# Designing a Minibinder for a MaoC-like Domain-Containing Protein

The target is a bacterial MaoC-like domain-containing protein.

Target sequence: MEFEKLEIGMSECLGKTITEADILNFAGVSLDVNPLHLNEEYAKKTMFKGRIAHGIIGAGLISAVIGTKLPGEGTIYLSQNLKFIAPVKIGDTITAKVEIVELNQEKKKVGLKTTCTNQNGVLVIDGEAKVLKK

Starting binder sequence: GESPAAQYRRMKEAAYEMSQLVMQGRVGEISEREIEEMLRYMDRNPDFKRQYAILYDNLRAELAAIRRR

A model of the two together, with the target as the first chain:
């Protein structure tokens, strides 16, 4: 989407059910093999009472929305911050949402509100990003 | 007093900090007064309560535990 077509309040989303395969693949690519994510007997003894996904996986869904939907192809990440609010369990469906909250037409910069929520509307990631769209 | 917007920002920051304590198994470090204030805010603000439902449930359980002591 060309920068000139962007408007404050525009949003896009992407939903994905988090599977055990997703967690194993992320552990493999990231080397984050913390037993909290991989060992159910270990994780059952924690306050989470079972395995949880790597929290950063939700940020990948946010990145997918930014890079493929809004603003889409050609977008360059400038900065991002994220707060991890709640855990994600295997089988949860996570919806990443990106909303335009700021536009700088002179510099072609876009301010984005970025969130992830689960199937019950619970916030799991709250954050923002600044991106460049030519 | 505090404006609704300022209250929202303060409560959002507090909810983040409390959620971190819950995820670390440290909900017991949150004072009874702080728990009560957050629960009152959530009860009056349904969208906020839904977004922080895991925190809400943990704070309710902790308040009940405090009051049994």
């Amino acid at each position: 989407m060309e920068f000139e077509k962007l408007e404050i309040g525009m949003s896009e989303c992407l939903g994905k059910t988090i599977t055990e395969a997703d967690i194993l693949n992320f552990a493999g690519v990231s080397l984050d093999v913390n037993p909290l994510h991989l060992n159910e007997e270990y994780a059952k003894k924690t306050m989470f009472k079972g395995r949880i996904a790597h929290g950063i996986i939700g940020a990948g869904l946010i990145s997918a929305v930014i890079g493929t939907k809004l603003p889409g192809e050609g977008t360059i990440y400038l900065s991002q911050n994220l707060k991890f609010i709640a855990p994600v369990k295997i089988g949860d469906t996570i919806t990443a949402k990106v909303e335009i909250v700021e536009l700088n037409q002179e510099k072609k910069k876009v301010g984005l509100k970025t969130t992830c929520t689960n199937q019950n509307g619970v916030l799991v990631i709250d954050g923002e990003a600044k991106v460049l769209k030519k | 007093g505090e404006s609704p917007a300022a209250q929202y920002r303060r409560m959002k920051e507090a909810a983040y900090e409390m959620s971190q304590l819950v995820m670390q198994g440290r909900v017991g470090e949150i004072s009874e007064r702080e728990i009560e204030e957050m629960l009152r805010y959530m009860d009056r603000n349904p969208d906020f309560k839904r977004q922080y439902a895991i925190l809400y449930d943990n704070l309710r359980a902790e308040l009940a535990a405090i009051r049994r002591r």

All structures and binding outcomes here are computed predictions, not measurements.

## Helix 1 and helix 3

Trial 1. In binder helix 1, K12 forms a salt bridge with target D126, V22 grazes target M47, and M23 nestles against target F48, I85, A86 and P87. What does K12A + V22F + M23F do?

Prediction: The variant scores below the starting design, which remains the template, the best design so far. No reliable bound structure emerges. The lost charge or the added bulk could be responsible.

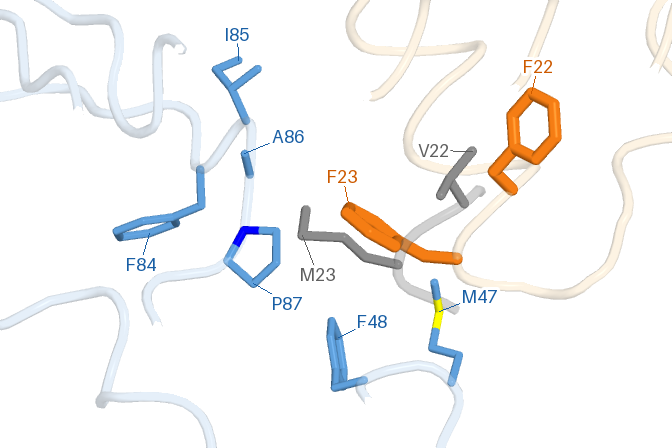
M23F and V22F near target M47, F48 and F84 to P87, with old side chains gray, new ones orange and target residues blue. These views use one predicted model apiece and draw its polar contacts as dashes; the text follows the consensus of the predictions, so the two can differ.

Trial 2. Binder S19 in helix 1 rests on target I85, and binder I54 in helix 3 on target V122. How does S19M + I54V fare?

Prediction: It is predicted to bind worse, and its placement is uncertain. Methionine may crowd position 19, or valine may offer too little surface.

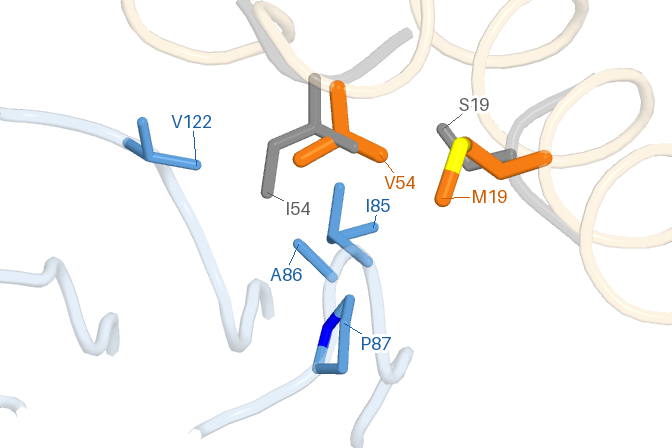
I54V and S19M with target I85, A86, P87 and V122.

Trial 3. Binder Q7 and E17 in helix 1 and D47 in helix 3 make no lasting contact with the target. What follows from Q7R + E17D + D47E?

Prediction: Predicted affinity is about the same, and the template stands. The new side chains do not engage the target either. A salt bridge from binder E13 to target K83 disappears, suggesting that it is dispensable.

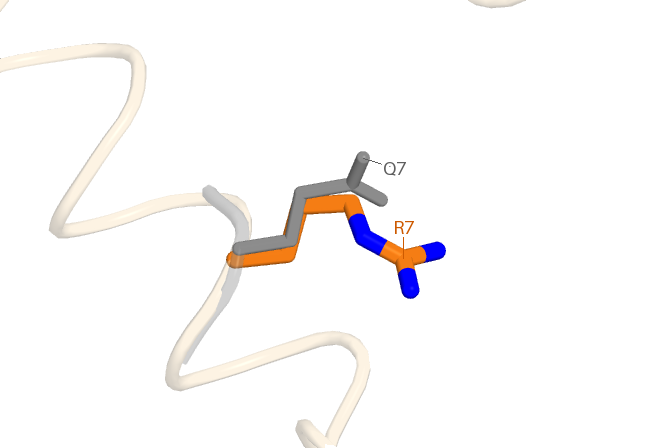
Q7R, with no target residue near enough to draw.

## Around target K83 and M47

Trial 4. In binder helix 1, Y16 lies against target K83 and I85, while V22 skims target M47. What is the effect of Y16D + V22L?

Prediction: Predicted affinity rises, and both mutations enter the template. Binder D16 keeps the packing and forms a salt bridge with target K83, despite the like charge of target D126 nearby. Binder L22 settles against target M47, while binder M23 loses target F48. Either the charge pair or the added hydrophobic contact could explain the gain.

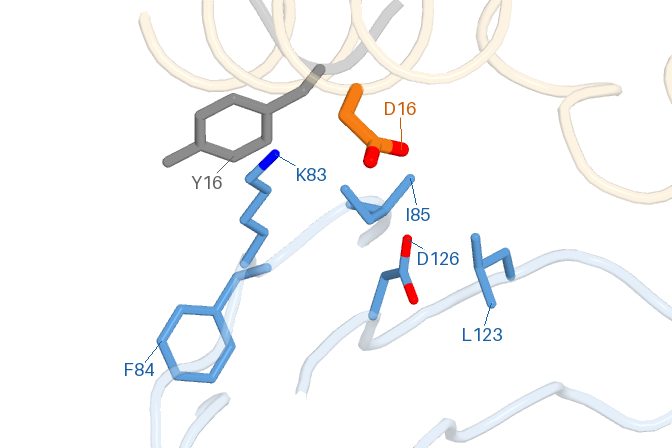
Y16D with target K83, F84, I85, L123 and D126.

Trial 5. Binder Q20 in helix 1 now only brushes target strand residues K83 and F84. How does Q20L compare?

Prediction: It scores below the template. Yet binder L20 lies against target K83, and binder M23 gains contact with target F48 and P87, so the contacts do not explain the drop. A polar side chain may suit this spot, since Q20 hydrogen-bonds to the backbone of target F84 in the starting design.

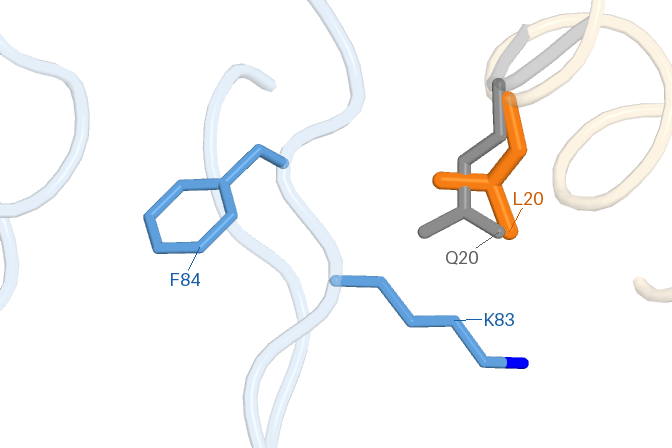
Q20L beside target K83 and F84.

Trial 6. Binder K12 pairs with target D126, binder D16 pairs with target K83 and touches I85, and binder Q20 grazes target K83 and F84. What happens with K12H + D16V + Q20W?

Prediction: Predicted affinity falls sharply, and the complex cannot be modelled with confidence. Removing the charged partners of both salt bridges is a plausible cause, though the bulky tryptophan may contribute.

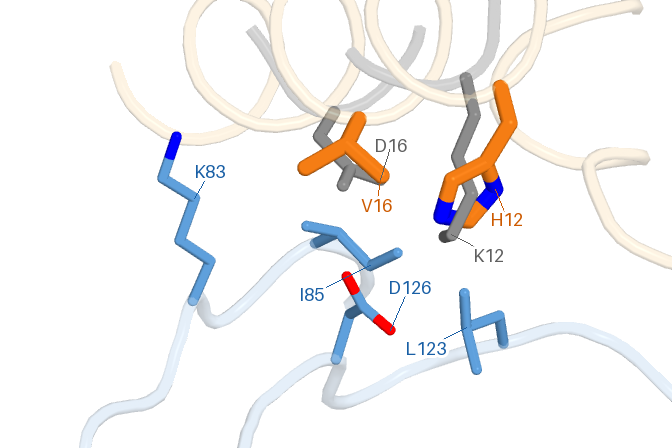
D16V and K12H with target K83, I85, L123 and D126.

Trial 7. Binder L22 in helix 1 leans on M47 in a target loop. What does L22Y do?

Prediction: The mutation is predicted to be tolerated, with about the same affinity, and the template keeps leucine. Tyrosine also lies against target M47, so the site seems to have room for a ring without rewarding it.

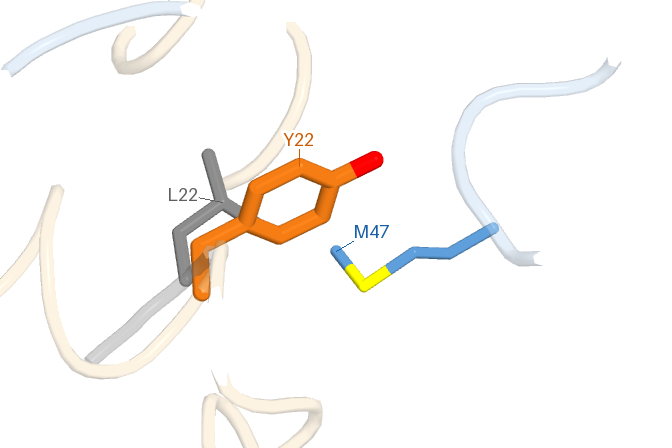
L22Y beside target M47.

Trial 8. Binder D16 meets target K83 and I85. Binder L22 rests on target M47, which binder loop residue G25 just reaches. How does D16Y + L22H + G25L fare?

Prediction: It is predicted to bind far worse, with no dependable placement. The lost negative charge, the more polar residue at 22 and the replaced glycine are all possible causes.

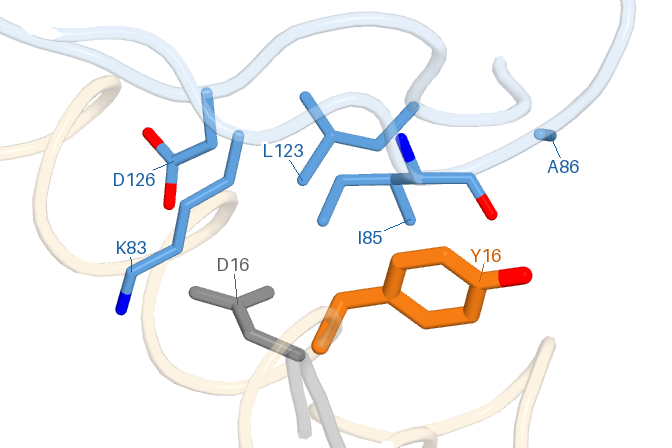
D16Y, overlaid on the earlier design's pose, with target K83, I85, A86, L123 and D126.

## Target I85, target G121 and the binder loop

Trial 9. Binder S19 sits against target I85. What is the effect of S19F?

Prediction: Predicted affinity is much lower, and no trustworthy complex emerges. A phenyl ring probably cannot fit where helix 1 approaches the target, in keeping with the decline when methionine occupies this position in trial 2.

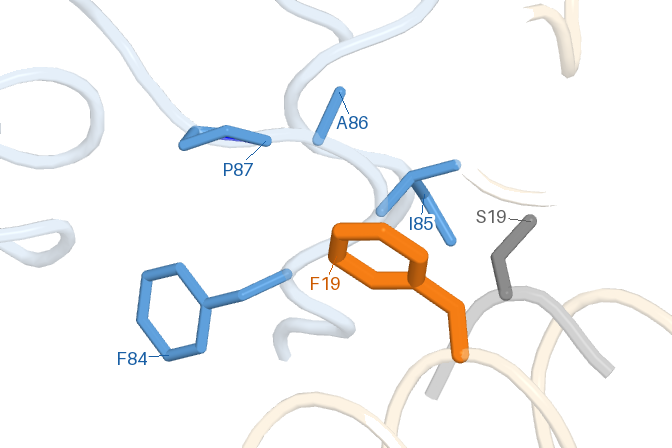
S19F with target F84, I85, A86 and P87.

Trial 10. Binder R50 in helix 3 lies over target loop residue G121. What follows from R50K?

Prediction: Predicted affinity is essentially unchanged, and arginine stays. Lysine makes only glancing contact with target N120, G121 and V122, suggesting that close packing here matters little. Both residues are positive, so the need for charge is untested.

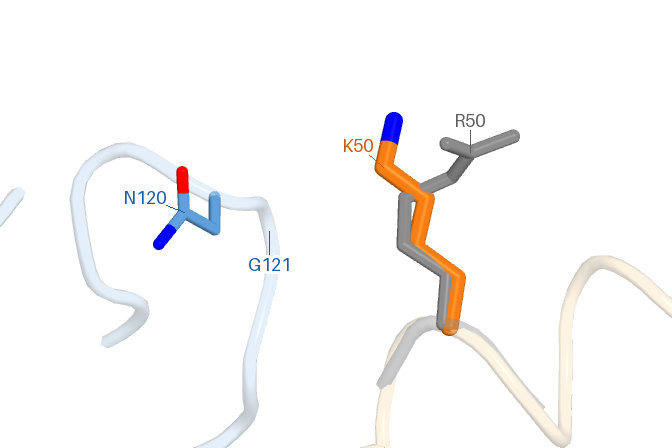
R50K beside target N120 and G121.

Trial 11. Binder G25, in the loop after helix 1, lightly touches target M47. How does G25Y compare?

Prediction: It scores far below the template, and its contacts are uncertain. The loop may need glycine's unusual backbone angles or lack room for a side chain. Either would also fit G25L in trial 8.

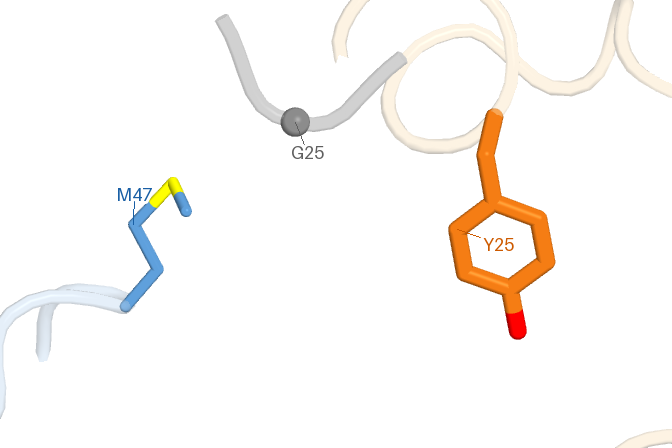
G25Y, overlaid on the earlier design's pose, beside target M47.

## The target loops at A86, P87 and M47

Trial 12. Binder I54 contacts target V122, while binder Q7 and loop residue R26 have no consistent target partner. What does Q7R + R26Q + I54Y do?

Prediction: The variant is predicted to bind better and becomes the template. Binder Y54 lies against target A86 and P87, while R7 and Q26 remain unengaged. Binder Q20 gains packing with target K83, and binder M23 with target F48 and P87, but binder D16 loses its salt bridge. Tyrosine is the likeliest contributor, since aromatic rings pack well against proline, although this trial does not isolate it.

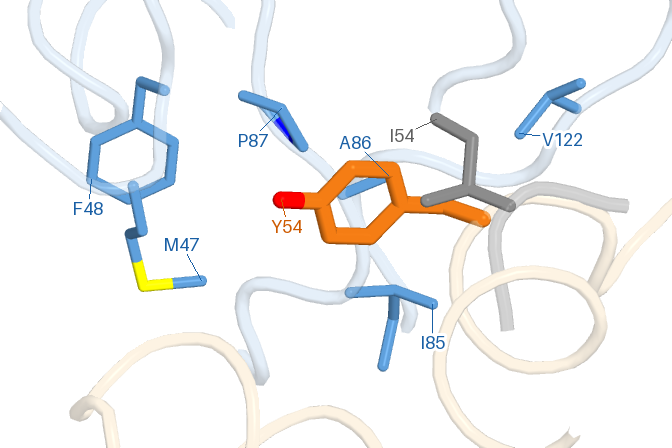
I54Y with target M47, F48, I85, A86, P87 and V122.

Trial 13. Binder Y54 covers target A86 and P87. What happens with Y54L?

Prediction: The mutation is predicted to be severely damaging. Leucine touches the same residues, and binder E13 and D16 even regain salt bridges to target K83, so contact partners alone do not explain the loss. Tyrosine's flat ring, reach or hydroxyl presumably provides something leucine cannot.

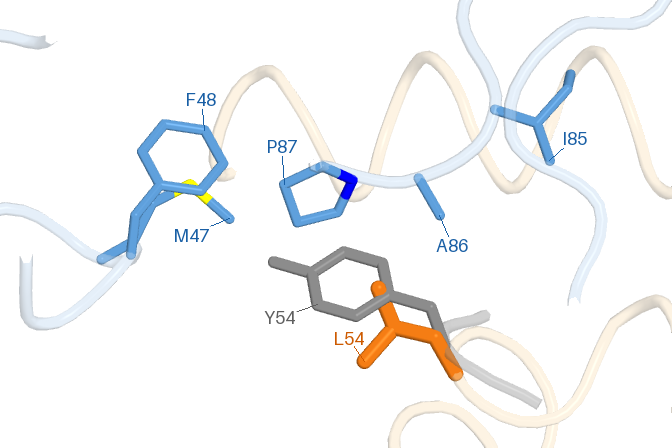
Y54L with target M47, F48, I85, A86 and P87.

Trial 14. Binder L22 still rests against target M47. How does L22V fare?

Prediction: Predicted affinity is higher, and valine returns to the template. It hardly reaches target M47, so added contact is not the reason. A smaller side chain may let neighbors settle better than leucine or tyrosine does. This hints that Y16D drives the gain in trial 4, though the surrounding sequence now differs.

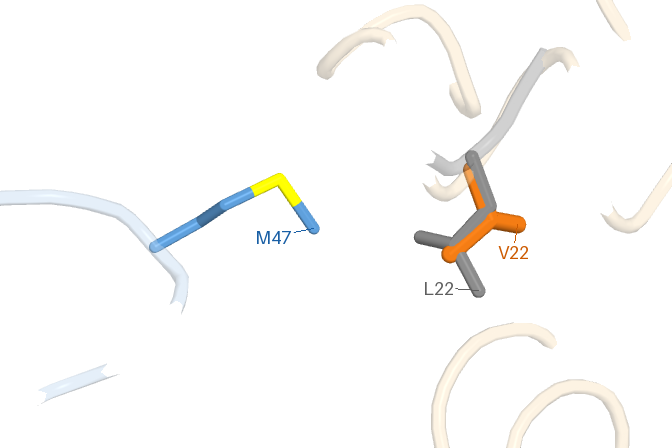
L22V beside target M47.

## Around target I85 and L123

Trial 15. Binder S19 touches target I85, and binder Q51 in helix 3 shares a backbone-to-backbone hydrogen bond with target L123. What is the effect of S19F + Q51S?

Prediction: Predicted affinity falls steeply, leaving no reliable bound structure. S19F alone could account for this, given trial 9. Serine could in principle keep the backbone bond, so its own effect is unknown.

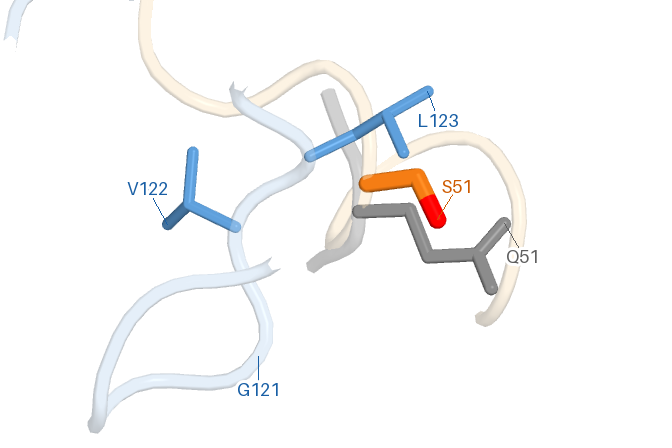
Q51S with target G121, V122 and L123.

Trial 16. Binder S19 lies on target I85, and binder G25 skims target M47. What follows from S19G + G25L?

Prediction: The pair scores far below the template and cannot be placed with confidence. Glycine may loosen helix 1 and give up packing, but trial 11 suggests that replacing G25 could be enough.

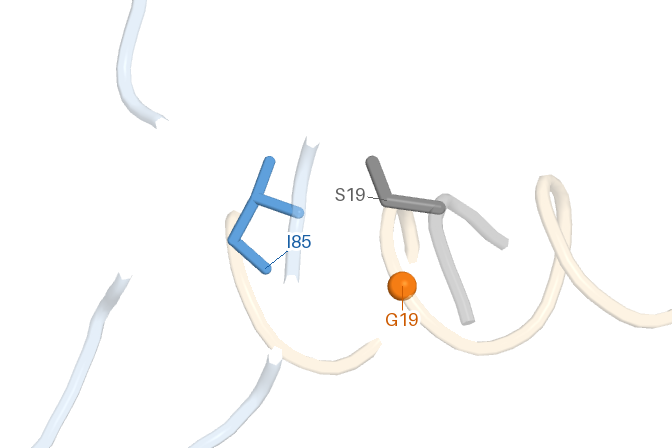
S19G, overlaid on the earlier design's pose, beside target I85.

Trial 17. Binder M23 spans target F48, I85, A86 and P87, and binder Y54 shares the latter two. What does M23R + Y54H do?

Prediction: The variant is predicted to bind much worse, and its position on the target is unresolved. Charged arginine and the smaller, polar histidine probably suit this hydrophobic patch poorly, though their effects cannot be separated.

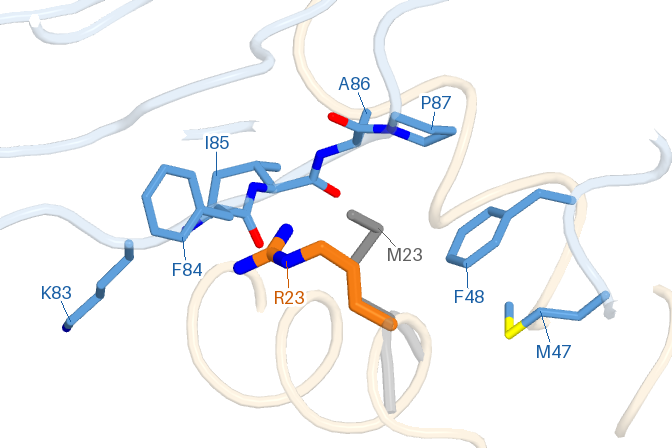
M23R, overlaid on the earlier design's pose, with target M47, F48 and K83 to P87.

## The whole interface

The best design is the template from trial 14, which carries Q7R + Y16D + R26Q + I54Y. It is predicted to bind far better than the starting design, and its interface is modelled with confidence.

Final binder sequence: GESPAARYRRMKEAADEMSQLVMQGQVGEISEREIEEMLRYMDRNPDFKRQYAYLYDNLRAELAAIRRR

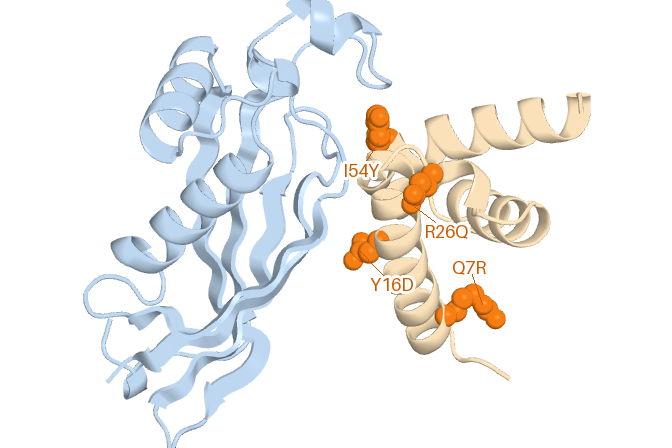
The final complex, with the target pale blue, the binder pale orange and side chains that differ from the start as orange spheres.

The predictions favor a binder that covers the target's hydrophobic I85, A86 and P87 loop. Flexible, nonpolar M23 on the binder spans this loop and target F48, while tyrosine at binder position 54 lies on A86 and P87 and is strongly preferred to leucine. Small binder S19 fits against target I85. Binder Y52 contacts target I85 and L123, beside the backbone bond from binder Q51, though neither binder position is tested alone.

Along the target strands, the favored binder residues are polar: K12 opposite target D126, and D16 and Q20 against target K83. The evidence for K12 and D16 comes only from combined mutations, and D16 has no salt bridge in the final model. Near target M47, the predictions favor compact valine at binder position 22 and glycine at 25. Binder position 50 accepts arginine or lysine.

The predictions argue against bulk at binder positions 19 and 25, leucine at 20 or 54 and, less certainly, a charge at 23. Extra contact with target M47 or extra salt bridges to target K83 do not by themselves ensure higher predicted affinity.